User: The target is an ArsR/SmtB family transcription factor from Vitreoscilla, possibly one domain of it. Target sequence: MNSNQLMWQQSENVAQIYKLLSNPHRLMILCVLLEHQELCVGQLNRYIDLNASPLSQHLKILRDEGLVSPRKQGQTVFYHVSDPMISQLITFSKQLYCTDATV
The binder is an 82-residue minibinder. Starting sequence: SIMERMLEYLEQLERLITDPELRRRQEEVIERFRRAMEIVEEAERRREGSPEARRAEIEGILQMFEEMAEGIEIAQEYLARQ

Predicted starting complex, target first:
């Protein structure tokens, strides 16, 4: 009885997740984080052809939507993927660009 | 596969929509999703590593995500009208 109601209540969040995934830089960020488990901005920049400021902006978007979570270590912030649904969605595309760091 | 589950979800949403215009828009979403899915499946089947083939496969995946978002939004628009 609640499955249809739950589906509709969650559908706006699900749609937002798919909108976030439809950006090539954000998709690559998530793939790289899943492969390496946890990275800071400087480490991500080795794989993502963006300046640190736009890269940090994408990470902020992903964090604000709950897809990645920060962990502070001293003055450095490391990010990891914190949404299990994202792990499943990204896995099927992972082999495409995790071996090629350029976008 | 996950792509097949995504398609099944869009088709489930279509079946819930009785408004003719919104149902037509959902059918267009599904058709674009199927086309993108065929591109991705063909690229995976050929296992071709060229930059052009990888770019096309990534674009197909991005298209599938965009259509999922659109399909869900159409269903939400339908519910808001109820």
């Amino acid at each position: 009885m609640n499955s249809n109601q739950l589906m509709w209540q969650q559908s706006e969040n699900v749609a937002q997740i798919y909108k976030l995934l439809s950006n090539p830089h954000r998709l690559m960020i998530l793939c790289v984080l899943l492969e390496h488990q946890e990275l800071c901005v400087g480490q991500l920049n080795r794989y993502i052809d963006l300046n640190a400021s736009p890269l940090s902006q994408h990470l902020k978007i992903l964090r604000d939507e709950g897809l990645v979570s920060p962990r502070k270590q001293g003055q450095t912030v490391f990010y990891h993927v914190s949404d299990p649904m994202i792990s499943q969605l990204i896995t099927f595309s992972k082999q495409l660009y995790c071996t090629d760091a350029t976008v | 596969s996950i792509m097949e589950r995504m398609l099944e979800y869009l088709e489930q949403l279509e079946r819930l929509i009785t408004d003719p215009e919104l149902r037509r828009r959902q059918e267009e979403v599904i058709e674009r999703f199927r086309r993108a899915m065929e591109i991705v499946e063909e690229a995976e089947r050929r296992r071709e590593g060229s930059p052009e083939a990888r770019r096309a496969e990534i674009e197909g995946i991005l298209q599938m995500f965009e259509e999922m978002a659109e399909g869900i939004e159409i269903a939400q628009e339908y519910l808001a009208r109820q």
The complexes and the binding outcomes discussed here are all computed estimates, and none has been measured. Take I2M/E44Q first, both made on the starting design: I2 is near the tip of helix 1, E44 late in helix 2. Where does the I2M/E44Q design stand relative to the start in terms of binding the target?

Advisor: Ahead of it, by prediction. The start has no dependable modelled pose, so there are no old contacts to compare. In the new model, the binder's M2 lies against the target's Q88, L89 and F92, while Q44 only grazes Q95. Methionine's long, greasy side chain probably suits L89 and F92, but the two edits came together and neither can take the credit alone. I2M/E44Q becomes the current lead.

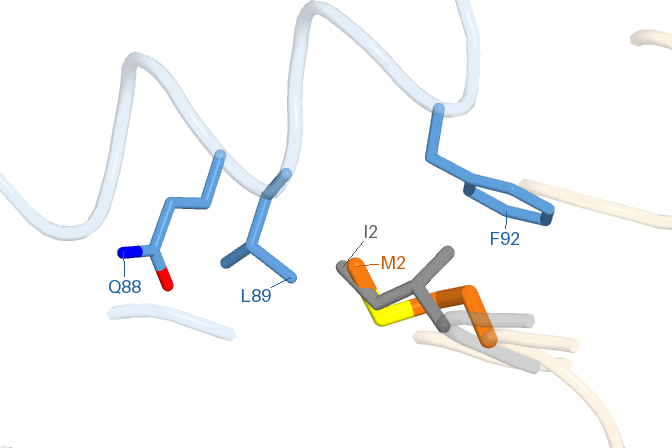
Close-up of I2M with target residues Q88, L89 and F92; the old side chain is gray, the new one orange and the target blue. Here and below, any dashes link polar atoms that lie close in one sampled model; the text counts only contacts that most of the models share.

User: On that lead, what does E73Y do to binding? Position 73 is in the later part of helix 3.

Advisor: It is predicted to weaken binding. In the lead, the binder's E73 sits against the target's K19 and forms a salt bridge with it. Y73 touches A15 instead. Elsewhere, Q76 picks up a contact with W8 and Y9 loses one with M7. The likely reason is charge: tyrosine has no negative charge with which to answer the lysine. The lead keeps E73.

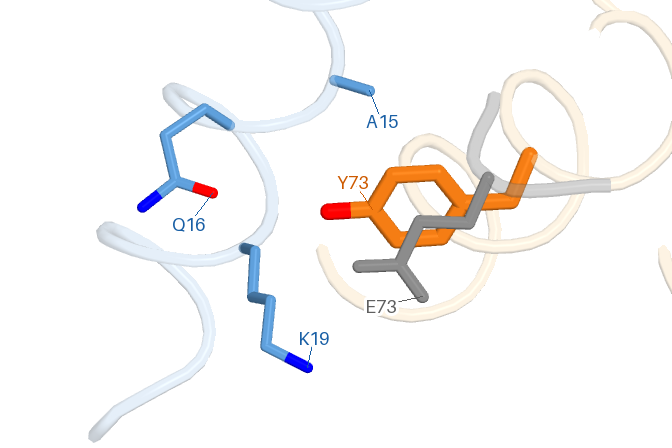
Close-up of E73Y with target residues A15, Q16 and K19.

User: Evaluate I61Y/Q76K, two edits in helix 3: better binder, worse binder, or equivalent?

Advisor: A much worse binder, according to the predictions. Before the change, the binder's I61 nestles against the target's F92, S93 and L96, and Q76 touches S11 and hydrogen-bonds to both its side chain and its backbone. Afterwards, neither Y61 nor K76 has a placement that can be trusted. Tyrosine is bulkier than isoleucine and lysine brings a charge, yet this pair can't show which edit does the harm. Both are dropped.

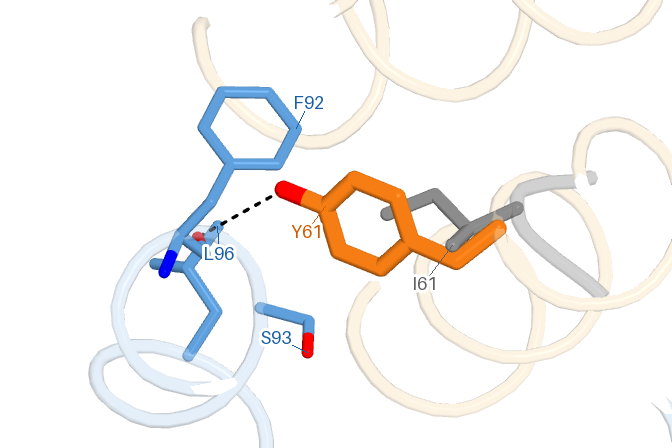
Close-up of I61Y with target residues F92, S93 and L96.

User: How would you characterise the impact of I58L on the bound state? This one is a single edit to the current lead, in the first half of helix 3.

Advisor: The bound state is predicted to be stabilised. The binder's I58 rests on the target's L96; L58 keeps that contact and adds Y97. Two contacts fade elsewhere, Y9 with M7 and Q76 with S11. Leucine and isoleucine are equally greasy and the same size, so the difference presumably lies in shape, with leucine's branch set further from the backbone. I58L joins I2M/E44Q in the lead.

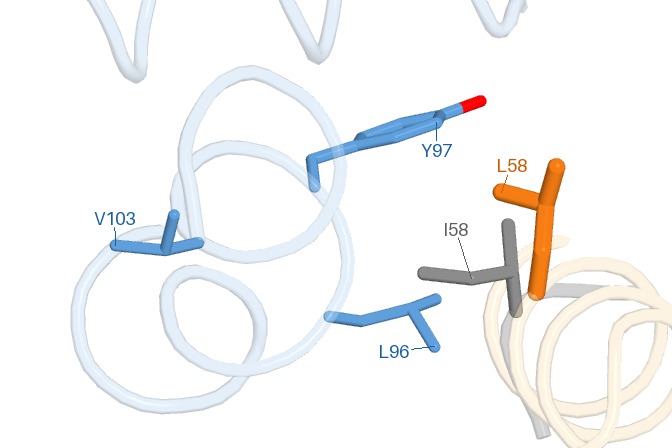
Close-up of I58L with target residues L96, Y97 and V103.

User: Rate L62T as a modification to the lead's binding. It's one turn further along helix 3 from L58.

Advisor: Beneficial, most likely, and by a large margin. The binder's L62 touches the target's S22, N23 and P24; T62 holds S22 and P24 and exchanges N23 for L27. Around it, the backbones of A43 and R46 now hydrogen-bond to Q95 and Q44 reaches K94, while M64 lets go of F92. Threonine is smaller and more polar than leucine, which may suit the mixed surface around S22. Even so, the contacts at position 62 alone hardly account for so big a gain. L62T is carried forward.

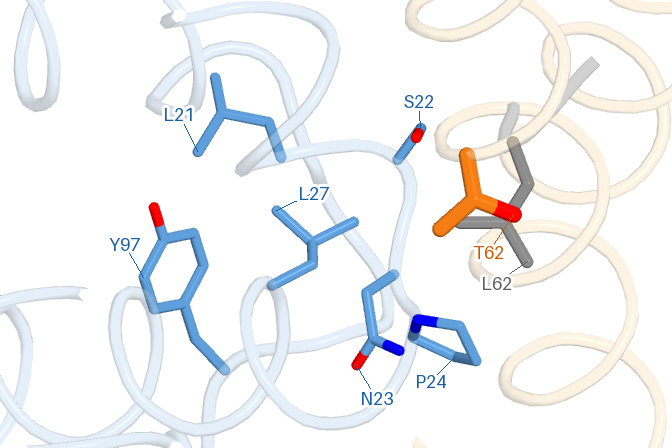
Close-up of L62T with target residues L21, S22, N23, P24, L27 and Y97.

User: Where does the Q26M/F65L design stand relative to the current lead? Q26 is in helix 2 and F65 near the middle of helix 3.

Advisor: Far behind it, the predictions say. The binder's Q26 has no lasting contact with the target to lose. F65 has plenty: it sits among Y18, L21, S22, L27 and I90. With both edits in place, neither M26 nor L65 is positioned with confidence. Losing the aromatic ring from that greasy pocket is a plausible cause, though Q26M changed at the same time. The lead stays as it was.

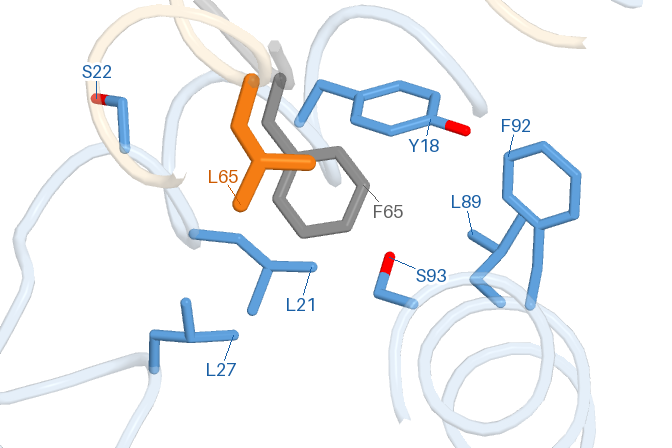
Close-up of F65L with target residues Y18, L21, S22, L27, L89, F92 and S93.

User: What does I72S/L79A do to binding? Both positions are in the later part of helix 3.

Advisor: It is expected to weaken it. The binder's I72 spans the target's S11, V14, A15 and Y18, whereas S72 reaches only A15. At the other site, L79 and its replacement A79 both touch W8. Serine is small and polar, so it probably gives up much of the greasy contact that isoleucine made, and alanine also offers less surface. How the loss divides between the two edits is unresolved, and neither is kept.

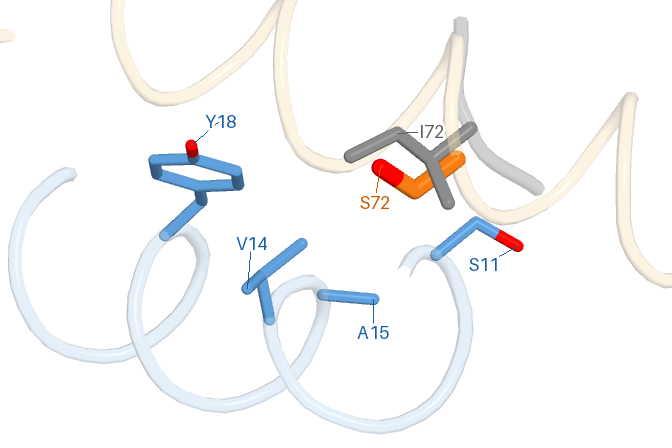
Close-up of I72S with target residues S11, V14, A15 and Y18.

User: Evaluate L58I/A75E: better binder, worse binder, or equivalent? The first edit puts back the starting residue at 58.

Advisor: A far worse binder, by prediction. The lead's L58 contacts the target's P24, L27, M28 and L96; I58 keeps only P24 and M28. A75 rests on W8, and E75 finds no lasting partner. Q44 also loses K94, R46's backbone loses its hydrogen bond to Q95, and A53 loses its contact with Q95. The result agrees with the earlier gain from I58L, but a charged glutamate in place of a small alanine beside W8 may hurt too. L58 and A75 remain.

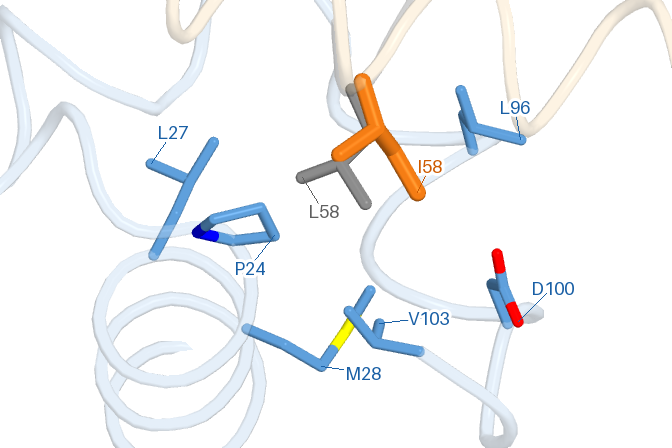
Close-up of L58I with target residues P24, L27, M28, L96, D100 and V103.

User: How would you characterise the impact of L79V on the bound state, now with nothing else changed?

Advisor: The bound state is predicted to be essentially unaltered. The binder's L79 lies against the target's W8, and V79 does the same. Both side chains are greasy, and valine is only slightly smaller, so W8 probably sees much the same surface. The lead keeps L79, since the swap offers no clear advantage.

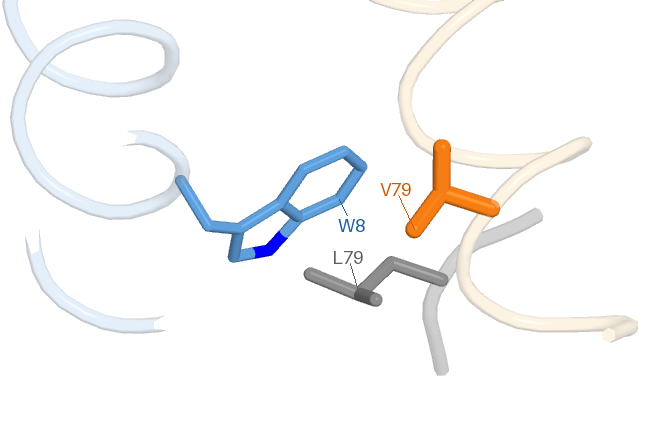
Close-up of L79V with target residue W8.

User: Rate I61Y by itself as a modification to the lead's binding.

Advisor: Harmful, most likely, and severely so. The binder's I61 touches the target's L27, F92 and S93. Y61 holds on to S93 but trades the other two for L96 and Y97. Near the end of helix 2, A43's backbone hydrogen bond to Q95 disappears, as do Q44's hydrogen bond to the backbone of F92 and its contact with K94. Tyrosine is probably too large to take isoleucine's place here. With no second edit, the predicted harm belongs to I61Y, and I61 stays.

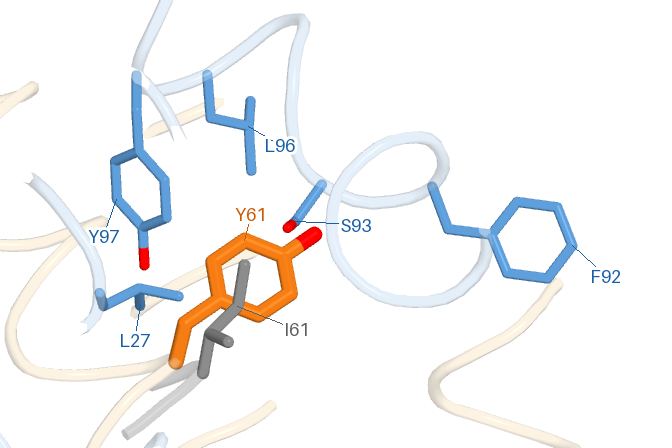
Close-up of I61Y with target residues L27, F92, S93, L96 and Y97.

User: Where does the L58Y design stand relative to the current lead?

Advisor: Far behind, as modelled. The binder's L58 sits against the target's P24, L27, M28 and L96, and Y58 has no placement firm enough to read. Tyrosine is larger than leucine and carries a polar hydroxyl, so it is probably a poor match for this mostly greasy patch. L58 is retained.

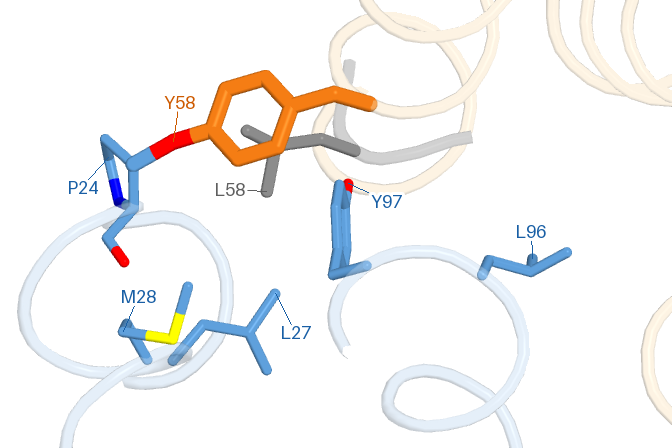
Close-up of L58Y with target residues P24, L27, M28, L96 and Y97.

User: What does R46N/Q76R do to binding? R46 is in the loop between helices 2 and 3, and Q76 is late in helix 3.

Advisor: It is predicted to weaken binding badly, even though position 76 gains contacts. The binder's Q76 touches the target's E12. R76 adds a salt bridge with E12, a contact and hydrogen bond with S11, and another hydrogen bond to the backbone of W8. L58 also reaches Y97. Against that, the backbone hydrogen bonds from R46 and A43 to Q95 are gone, and Q44 loses both its hydrogen bond to F92's backbone and its contact with K94. Those losses may outweigh the new charge pairing, but the two edits can't be separated. Neither is adopted.

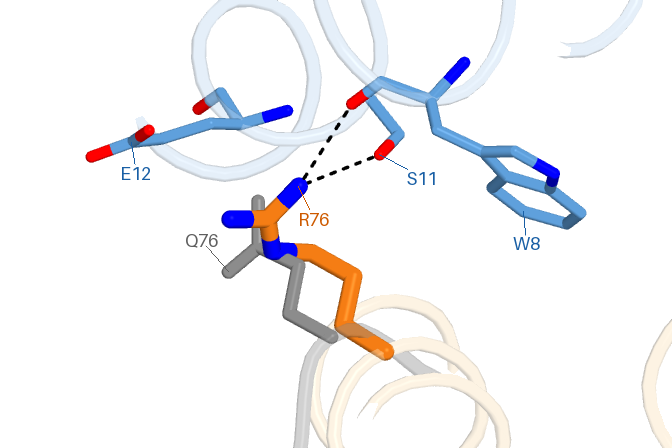
Close-up of Q76R with target residues W8, S11 and E12.

User: Evaluate F65Q: better binder, worse binder, or equivalent?

Advisor: A far worse binder, on the computed evidence. The binder's F65 fills the space among the target's Y18, L21, S22, L27 and I90, and Q65 can't be placed reliably there. Glutamine is polar and has no ring, so it is probably ill suited to such greasy surroundings. F65 stays in the lead.

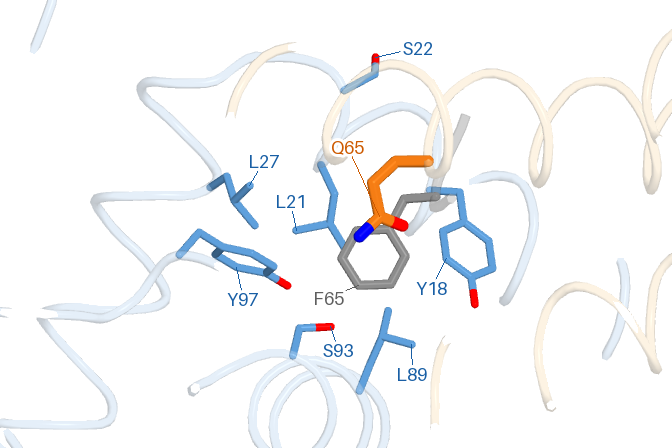
Close-up of F65Q with target residues Y18, L21, S22, L27, L89, S93 and Y97.

User: How would you characterise the impact of Y9W/R54Y on the bound state? Y9 is in helix 1 and R54 near the start of helix 3.

Advisor: The bound state is predicted to be strongly destabilised. At position 9, tyrosine and tryptophan alike make only glancing contact with the target's S11. The binder's R54 rests on Q95 and L96 and hydrogen-bonds to their backbones; Y54 touches M28 and L96 instead. The backbone hydrogen bonds from A43 and R46 to Q95 vanish, along with Q44's contact with K94. The lost hydrogen bonds are a plausible cause, but this pair leaves each edit's share open. The lead is unchanged.

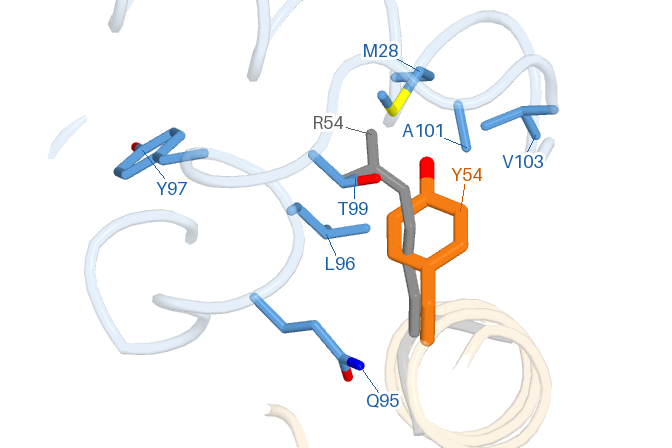
Close-up of R54Y with target residues M28, Q95, L96, Y97, T99, A101 and V103.

User: Rate F65L, this time without Q26M, as a modification to the lead's binding.

Advisor: Harmful, most likely, and again by a wide margin. The binder's F65 loses its well-defined place among the target's Y18, L21, S22, L27 and I90, and L65 has no trustworthy position. Leucine is greasy too, so greasiness alone doesn't seem to be enough; the aromatic ring probably matters. This single edit shows that F65L is damaging in the predictions without any help from Q26M. F65 is kept.

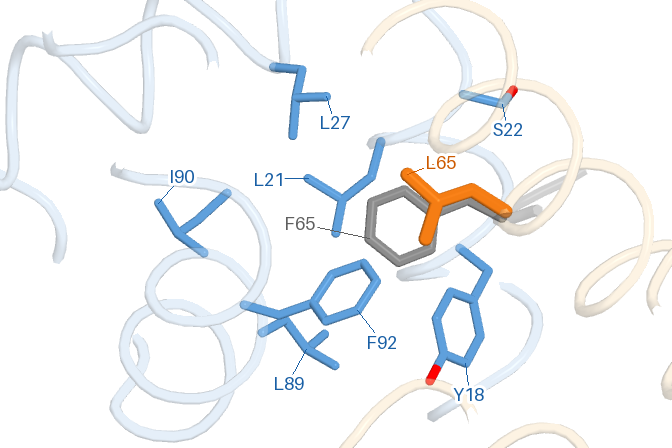
Close-up of F65L with target residues Y18, L21, S22, L27, L89, I90 and F92.

User: Where does the R54M design stand relative to the current lead?

Advisor: About level with it, by prediction. The binder's R54 contacts the target's Q95 and L96 and hydrogen-bonds to their backbones. M54 gives up those hydrogen bonds and L96 but still lies along Q95 and adds T99. Methionine is long and flexible like arginine, so its new contacts may make up for the loss. The lead keeps R54.

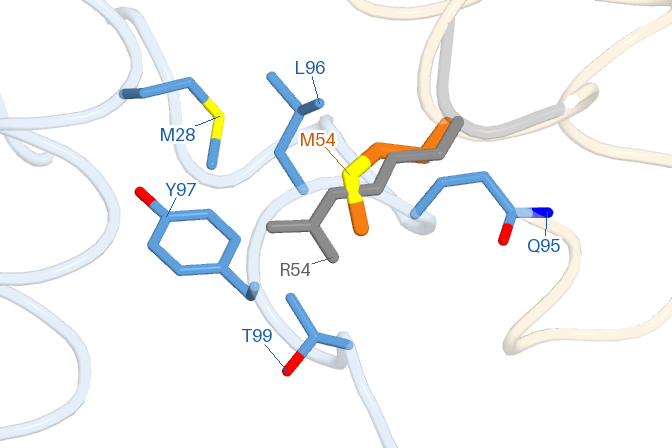
Close-up of R54M with target residues M28, Q95, L96, Y97 and T99.

User: What does R54Y do to binding when Y9 is left alone?

Advisor: It is predicted to weaken binding greatly. Y54 again swaps the binder's hold on the target's Q95 for contacts with M28 and L96. R46's backbone hydrogen bond to Q95, A53's contact with Q95 and E57's contact with K94 all go as well. Since R54M held level without the arginine's hydrogen bonds, their absence can't be the whole story; the rigid, bulky ring probably fits badly. R54Y is harmful without Y9W, whose own effect remains unknown. R54 stays.

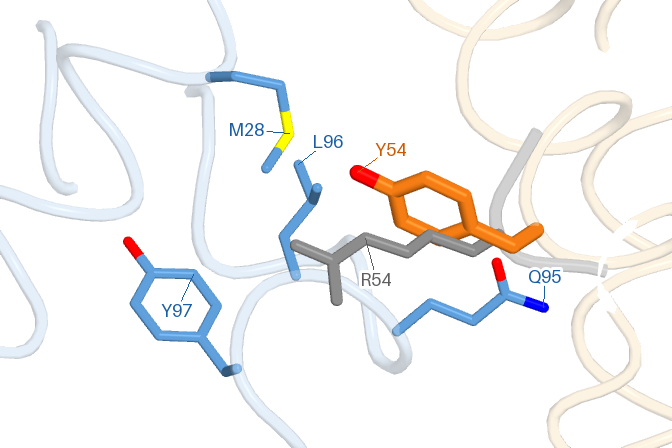
Close-up of R54Y with target residues M28, Q95, L96 and Y97.

User: Evaluate M2I/F65W: better binder, worse binder, or equivalent? M2I restores the starting residue at the tip of helix 1.

Advisor: A far worse binder, the predictions indicate. The lead's M2 touches the target's L89 and F92, and F65 sits among Y18, L21, S22, L27 and I90. Neither I2 nor W65 has a clear position afterwards. Tryptophan keeps an aromatic character but is larger than phenylalanine, so it may be too big for the site. M2I could contribute as well, and the pair doesn't divide the blame. Both edits are set aside.

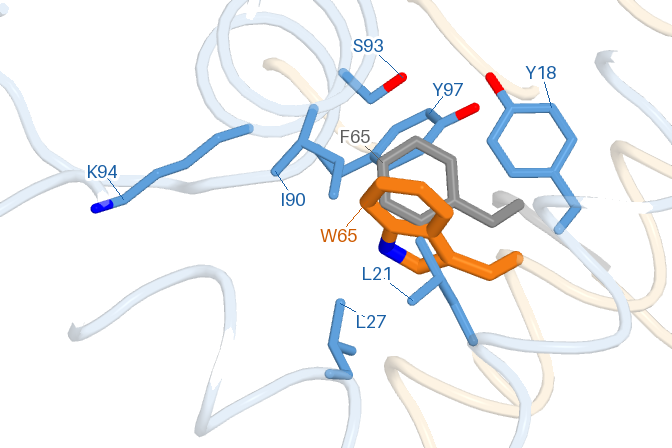
Close-up of F65W with target residues Y18, L21, L27, I90, S93, K94 and Y97.

User: Which design is the overall best, then?

Advisor: The one carrying I2M/E44Q/I58L/L62T, which is predicted to bind far better than the start and has a confidently modelled interface. Its sequence: SMMERMLEYLEQLERLITDPELRRRQEEVIERFRRAMEIVEEAQRRREGSPEARRAELEGITQMFEEMAEGIEIAQEYLARQ

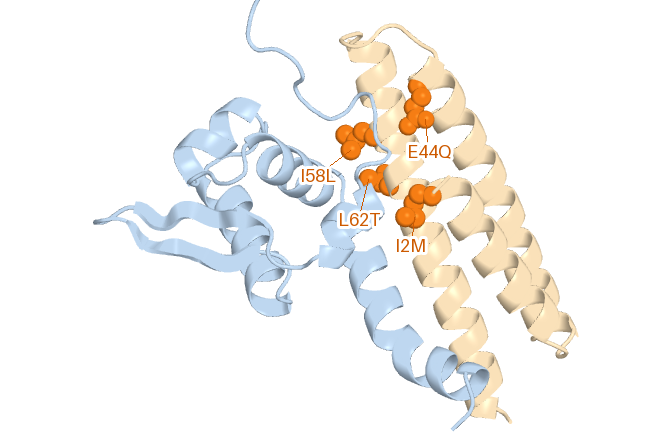
The whole final complex, with the target pale blue, the binder pale orange and the side chains that differ from the start shown as orange spheres.

User: What does this target want from a binder?

Advisor: Above all, the predictions favor a well-fitted greasy face on helix 3. F65 is its clearest requirement: it meets the target's Y18, L21, S22, L27 and I90, and leucine or glutamine alone is far worse there. Tryptophan also fails, though only alongside M2I. At 58, leucine is favored over isoleucine and tyrosine against P24, L27, M28 and L96. I61 should stay a compact, greasy residue beside L27, F92 and S93, since tyrosine alone does great harm. At 62, threonine is strongly favored over leucine, the only alternative tried.

Further along the helix, I72 covers S11, V14, A15 and Y18. A greasy side chain looks sensible there, although serine was tried only together with L79A. Leucine and valine serve equally well at 79 against W8. E73 should keep its negative charge opposite K19, as tyrosine is worse.

The target's loop from F92 to L96 wants contacts from several parts of the binder. R54 or methionine suits the Q95 region, but tyrosine doesn't. E57 hydrogen-bonds to S93 and to the backbones of K94, Q95 and L96, so it seems worth preserving, though no edit tests it. The same goes for the backbone hydrogen bonds from A43 and R46 to Q95, and for Q44's contacts with F92 and K94. M2 adds greasy contact with L89 and F92, but its value was never isolated.

What to avoid, then, is bulky tyrosine at 54, 58 or 61, and any of the tested replacements for F65. Charge at 75 or 76 calls for caution rather than a ban, because those edits always came with others. R76 also carries a broader lesson: new hydrogen bonds and a salt bridge at one position don't guarantee a better predicted binder if contacts are lost elsewhere.